The starting design is an antibody Fv directed at an ATP-grasp fold amidoligase family protein from Segatella copri. Every structure and outcome here is computed, and none comes from a laboratory measurement.

Target sequence: MAENDLRDYKFFCFDGVPTYCQVISDRNTDEKIDFFDMQWEHLVGLVGLNDNVQNSEQDIPCPDSFLEMKLLAAKLANKLPFSRIDFYEINHRPYFGEITFFPADAFGSFRPMDWNDRMGDMITLNV

Starting design: VH: QVQLQQSGPGLVKPSQTLSLTCAISGDSASILDAVWNWIRQSPSRGLEWLGRISYSFTWRNDYALSVKSRITINPDTSKNQFSLQLNSVTPEDTAVYYCAREPLINGGRFEIWGQGTLVTVSS VL: DIQMTQSPSSLSASVGDRVTITCRASQTVEFVLAWYQQKPGKAPKLLIYAASNLQSGVPSRFSGSGSGTDFTLTISSLQPEDFATYYCQQAFDGSTFGQGTKVEIK

Structure prediction before any mutation:
Amino acid sequence: MAENDLRDYKFFCFDGVPTYCQVISDRNTDEKIDFFDMQWEHLVGLVGLNDNVQNSEQDIPCPDSFLEMKLLAAKLANKLPFSRIDFYEINHRPYFGEITFFPADAFGSFRPMDWNDRMGDMITLNV
Amino acid sequence: QVQLQQSGPGLVKPSQTLSLTCAISGDSASILDAVWNWIRQSPSRGLEWLGRISYSFTWRNDYALSVKSRITINPDTSKNQFSLQLNSVTPEDTAVYYCAREPLINGGRFEIWGQGTLVTVSS
Amino acid sequence: DIQMTQSPSSLSASVGDRVTITCRASQTVEFVLAWYQQKPGKAPKLLIYAASNLQSGVPSRFSGSGSGTDFTLTISSLQPEDFATYYCQQAFDGSTFGQGTKVEIK
């Protein structure tokens, strides 16, 4: 394995169901953001930060522990309308990082902009 | 509390297979709830991680590159134990062998160790 | 393989001394580093994990610091029961132990 920075795997969960995985790569050099669905299909062009961040120029392989991450994310997400469950992968296993209930830049932070609506429509509004 | 009890022969002839067993006991101690490791220790090489096994829909093994061609770690869920088999041993495999428990979530540490088993490889 | 190098290999100290042991990795292990204490005839005992987290039941005189490639174990006031050999262990990629540091009575 190259001496790249440790990747973040952030699972966006709606009503306890993991739906998208945000991957942050090369955090210390030229940070890249990529999104994948639960079949590890790349959502090309989707980025989720206010920075001028681009997709990785390299294919990002499915982590060895992807299935385990999905199961842990579902369990940790419980029945919440939205949560984001963050992992690293260390030694082919999930290493739990943190849970975020509402990302700081949730609304208006995705590009292309229609994804803000897509993500928002997946959250049941319970104000 | 989880406890690990090792068993197996302490003398093995060169070219034979080293075989050890680690029994897991204690309240709520299940082989399915952790990552299970084998480590050995010798004066010449010090502490050396050999491999591990864990369950997630299926059993997964990770083996150290240095022994990958000779090692097998197997679970026995009915007996709540796991085993080490190291094929084609030489005197360089003489060591104290330990089994160890690693947390399933946020691992990277061996929190509970078996008592150790000295295995001598000689004719 | 990631090589782990401890310094010093041995040291002599008196009860009450502050003892510092370092561990250097040949490449980054991020935060995935543990420290163990081993007494003769016994299995290693976990002291510190994830670089700086104190294992339950371990006295607070033990502390760990560092990240990436350089790590330190500190014993703030050495006690008679602390004379032992100490090992660092990375678990970022496989697992590798340092060669050990023996702490002896001066």

Heavy-chain residues carry the prefix H:, light-chain residues L:, and target residues none. Numbering runs sequentially along each chain.

CDR-H2 rests on a helical stretch of the target around E68 and L71, while CDR-H3 reaches L72 and the strand residues R93, Y95 and F96. The light chain covers Y88, I90, Y95 and the loop residue L6, and its CDR-L3 backbone hydrogen-bonds to N91 in another loop. Each step alters the working design, the best so far.

## Step 1

H:S56 lies against E68 and hydrogen-bonds to it. What does H:S56R do?

Predicted binding is about the same, so serine stays. The arginine forms a salt bridge with E68 and reaches R93, but the backbone of H:L104 loses its hydrogen bond to R93. Gain and loss may cancel.

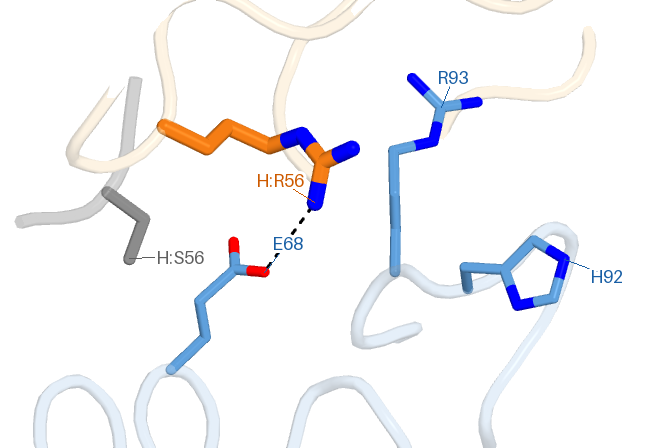
H:S56R is shown with the old side chain in gray, the new one in orange, and target residues E68, H92 and R93 in blue. These views use one predicted model apiece and draw its polar contacts as dashes; a bond that most other predictions lack is treated as absent in the text.

## Step 2

In CDR-L1, L:F31 sits among Y88, I90 and Y95. How does L:F31N fare?

The change is computed to be strongly unfavorable and is dropped. The antibody can no longer be placed reliably on the target. A small polar amide is probably a poor substitute for a ring on this hydrophobic, aromatic surface.

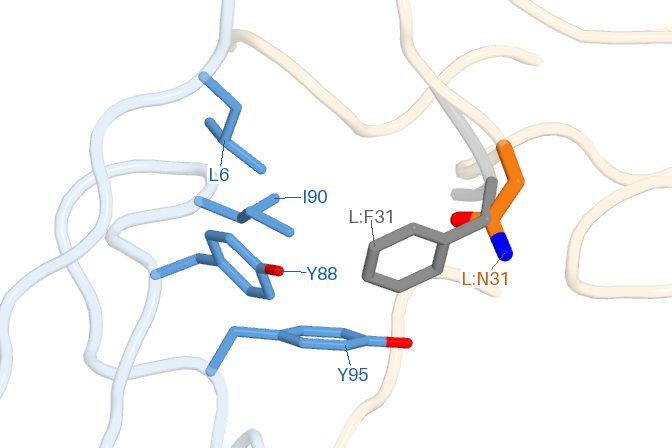
L:F31N is shown with target residues L6, Y88, I90 and Y95.

## Step 3

H:F57 leans on L67 and L71, H:G107 grazes Y95, and L:F92 contacts L6. What follows from combining H:F57T, H:G107A and L:F92D?

Predicted binding is much weaker, and the set is discarded. No dependable complex emerges. Replacing leucine-facing rings with polar or charged groups may cost hydrophobic contact, though no single change can be blamed.

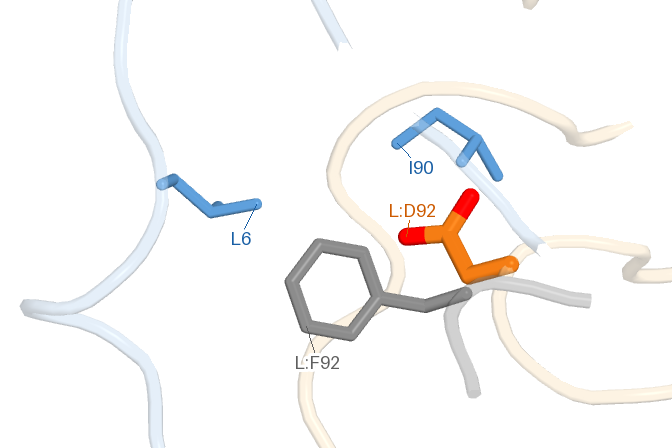
L:F92D appears beside target residues L6 and I90.

## Step 4

H:G108 in CDR-H3 makes no lasting contact, while L:F92 in CDR-L3 touches L6. What happens with H:G108F and L:F92Y?

The pair is computed to be favorable and enters the working design. H:F108 lies against I90, R93 and Y95. L:Y92 keeps L6 and gains a hydrogen bond between its backbone and that of N91. Elsewhere, L:E30 reaches N4, while H:R52 loses N91 and H:F57 loses L67. The added ring plausibly fills unused space over the strands, but this step cannot separate the two changes.

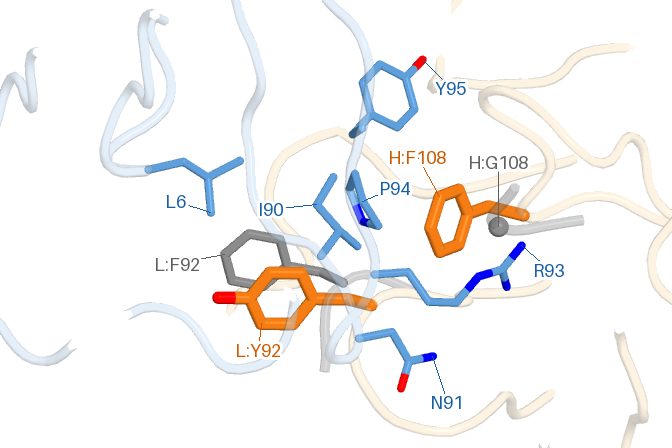
H:G108F and L:F92Y are shown with target residues L6, I90, N91, R93 and Y95.

## Step 5

H:S56 now only brushes E68 and L71. How does H:S56R fare in this setting?

Predicted binding is stronger, and the arginine is kept. It again forms a salt bridge with E68 and lies against R93, despite their shared positive charge. H:F57 gains E68 and L72, while H:R60 gives up its salt bridge to E68. Unlike in step 1, the serine has no hydrogen bond to surrender, which may explain why the same change now pays off.

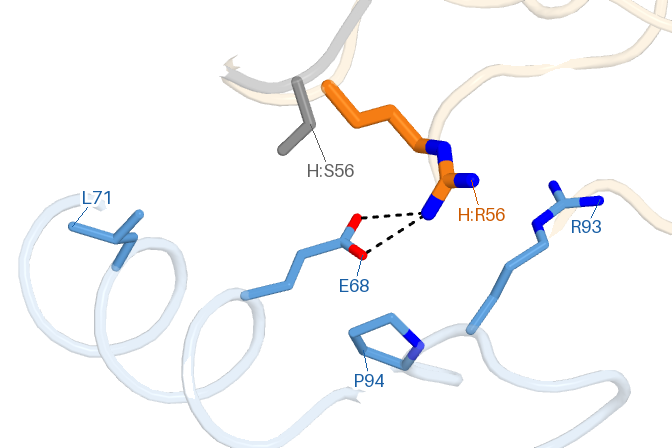
H:S56R is shown with target residues E68, L71, R93 and P94.

## Step 6

H:V35 in CDR-H1 grazes R93, H:R56 pairs with E68 and touches R93, and H:F108 covers I90, R93 and Y95. What do H:V35E, H:R56N and H:F108G do together?

They are computed to be strongly unfavorable, so the working design stands. H:E35 gains a salt bridge to R93 and H:R60 regains its own to E68. However, H:N56 meets E68 without a charge, and H:G108 makes no stable contact. The new charge pairs apparently cannot offset the losses, whose individual shares are unknown.

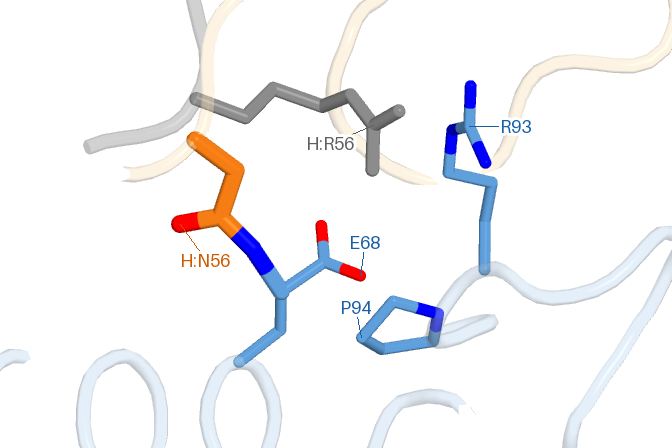
H:R56N appears with target residues E68, R93 and P94.

## Step 7

H:I105 lightly touches F96, L:A50 skims Y95, and L:F31 now contacts N4, L6, Y88, I90 and Y95. What comes of H:I105P, L:F31M and L:A50I?

Much weaker predicted binding rules the set out, and the binding geometry becomes uncertain. Flexible methionine may not replace a flat ring, but proline could also distort CDR-H3, or isoleucine could crowd Y95.

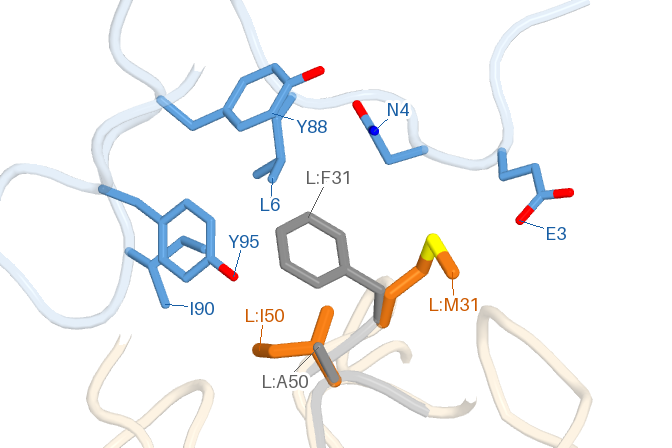
L:F31M and L:A50I are laid onto the earlier design's pose, near target residues N4, L6, Y88, I90 and Y95.

## Step 8

H:V35 makes only glancing contact with R93. What is the effect of H:V35W?

The change is computed to be unfavorable, and valine remains. Tryptophan does lie against R93, and H:I105 gains L72, but H:R56 loses R93 and H:F57 loses L72. The bulky ring may win its contact by displacing CDR-H2.

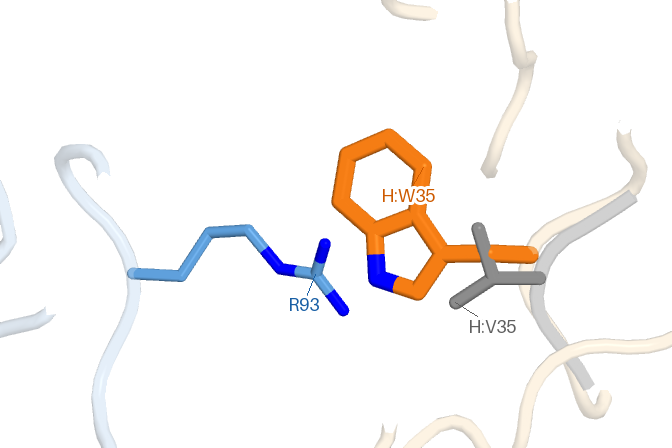
H:V35W is shown beside target residue R93.

## Step 9

H:F108 rests on I90, R93 and Y95. What does H:F108G do alone?

Predicted binding is far weaker, so phenylalanine stays. Glycine retains only a faint touch on R93, and new contacts elsewhere, such as L:Y92 with I90, do not compensate. This isolates the value of the ring, which probably comes from covering the nonpolar parts of these strand residues. Its removal could also account for much of step 6.

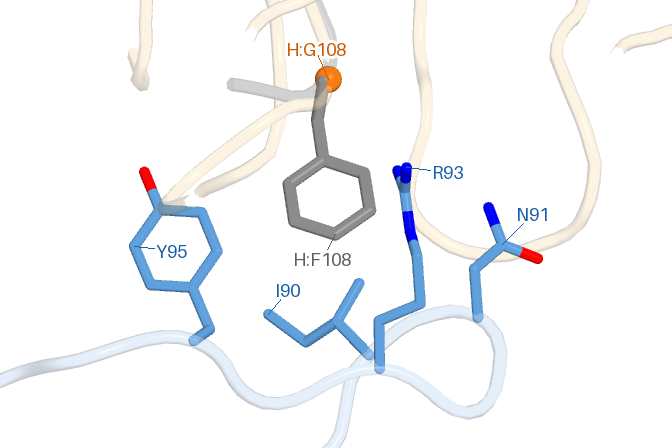
H:F108G is shown with target residues I90, N91, R93 and Y95.

## Step 10

H:R56 forms its salt bridge with E68, H:P103 brushes R93, and L:F31 occupies the patch around Y88, I90 and Y95. How do H:R56S, H:P103L and L:F31S fare?

The combination is computed to be highly unfavorable and is set aside. Its modelled placement is too uncertain to read contacts from. A small polar residue in place of L:F31 echoes step 2, though losing the arginine or the proline may contribute.

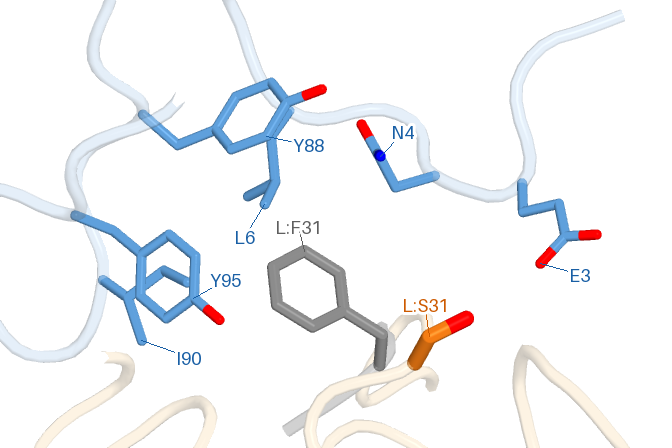
L:F31S is overlaid on the earlier design's pose, with target residues N4, L6, Y88, I90 and Y95.

## Step 11

H:F57 lies along E68, L71 and L72, and L:F31 spans N4, L6, Y88, I90 and Y95. What results from H:F57L with L:F31I?

Predicted binding is weaker, and both phenylalanines stay. H:L57 still meets the helix at L67, E68 and L71, but L:I31 merely grazes Y95. L:E30 and L:Y92 also lose hydrogen bonds to the backbones of D5 and N91, respectively. This suggests that hydrophobicity alone cannot replace the reach of L:F31, although the two changes are not separated.

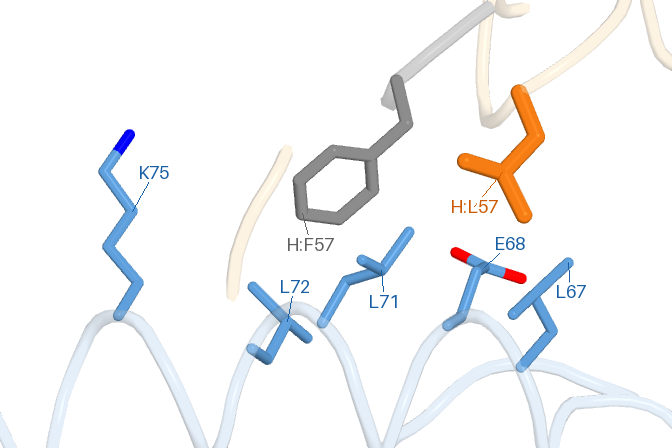
H:F57L appears with target residues L67, E68, L71, L72 and K75.

## Step 12

H:V35 skims R93, L:S52 has no persistent target contact, and L:A91 hydrogen-bonds to N91 through its backbone. What do H:V35I, L:S52N and L:A91D bring?

Together they are computed to be favorable, and all join the working design. L:D91 keeps the backbone bond and adds a side-chain hydrogen bond to N91, while H:I35 and L:N52 engage the target no more than before. A carboxylate suits the amide of N91, making aspartate the likeliest contributor, but it is not tested alone.

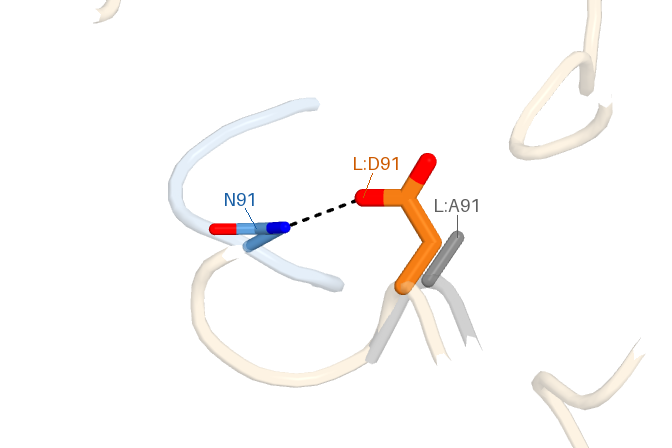
L:A91D is shown beside target residue N91.

## Step 13

H:N106 contacts Y95 and F96 and hydrogen-bonds to the F96 backbone. H:F108 covers I90, R93 and Y95, and L:D91 bonds to N91. What happens with H:N106A, H:F108W and L:D91Q?

Predicted binding is much weaker, and none is kept. Without a trustworthy structure, the reasons are tentative: alanine cannot make the side-chain hydrogen bond, tryptophan may be too large, and glutamine is longer than aspartate and uncharged.

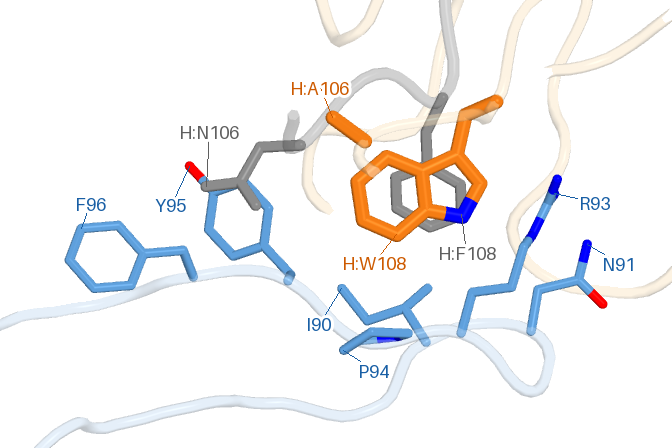
H:F108W and H:N106A are shown with target residues I90, N91, R93, Y95 and F96.

## Step 14

H:R60 just reaches E68, H:N106 holds Y95 and F96, and L:D91 engages N91. How do H:R60L, H:N106I and L:D91N fare?

The set is computed to be strongly unfavorable and is not adopted. The prediction settles on no clear arrangement. As in step 13, both H:N106 and L:D91 are replaced, so disrupted hydrogen bonding is a plausible cause, but it cannot be assigned to either position.

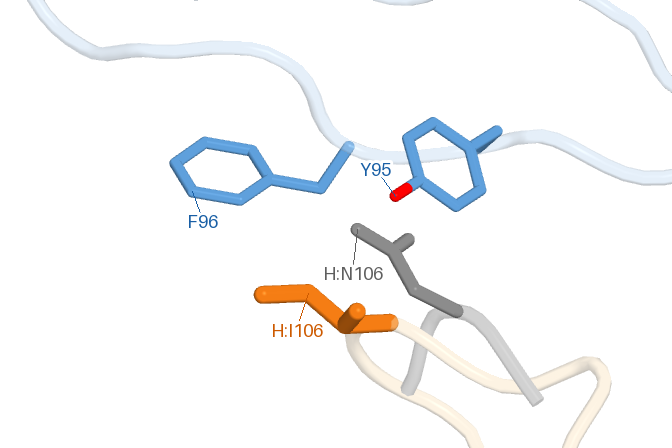
H:N106I appears with target residues Y95 and F96.

## The resulting design

The best design is the one from step 12, with far stronger predicted binding than the start. It carries H:V35I, H:S56R, H:G108F, L:S52N, L:A91D and L:F92Y.

Final design: VH: QVQLQQSGPGLVKPSQTLSLTCAISGDSASILDAIWNWIRQSPSRGLEWLGRISYRFTWRNDYALSVKSRITINPDTSKNQFSLQLNSVTPEDTAVYYCAREPLINGFRFEIWGQGTLVTVSS VL: DIQMTQSPSSLSASVGDRVTITCRASQTVEFVLAWYQQKPGKAPKLLIYAANNLQSGVPSRFSGSGSGTDFTLTISSLQPEDFATYYCQQDYDGSTFGQGTKVEIK

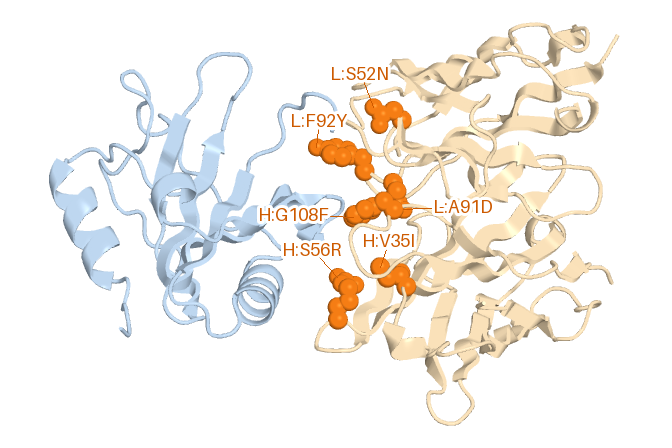
The final complex shows the target in pale blue and the binder in pale orange, with side chains that differ from the start as orange spheres.

The predictions most clearly favor phenylalanines over the target's strands: L:F31 on Y88, I90 and Y95, and H:F108 on I90, R93 and Y95. A single change supports each. At the helix they favor H:R56 opposite E68, a benefit seen once H:F108 and L:Y92 are present. Beside it, H:F57 supplies hydrophobic cover for L71 and L72, though its role is never isolated.

Polar contacts surround these rings in the modelled complex. H:N106 bonds to the F96 backbone, L:D91 and the CDR-L3 backbone to N91, and L:E30 to the D5 backbone, while H:E102 forms a salt bridge with R93. Support for the amide of H:N106 and the carboxylate of L:D91 comes from combined changes, and the two glutamates are untested.

The predictions disfavor small or non-aromatic replacements for L:F31, removal of the H:F108 ring, and the bulk of tryptophan at H:35. They favor filling open space and adding matched polar partners while keeping the aromatic contacts intact.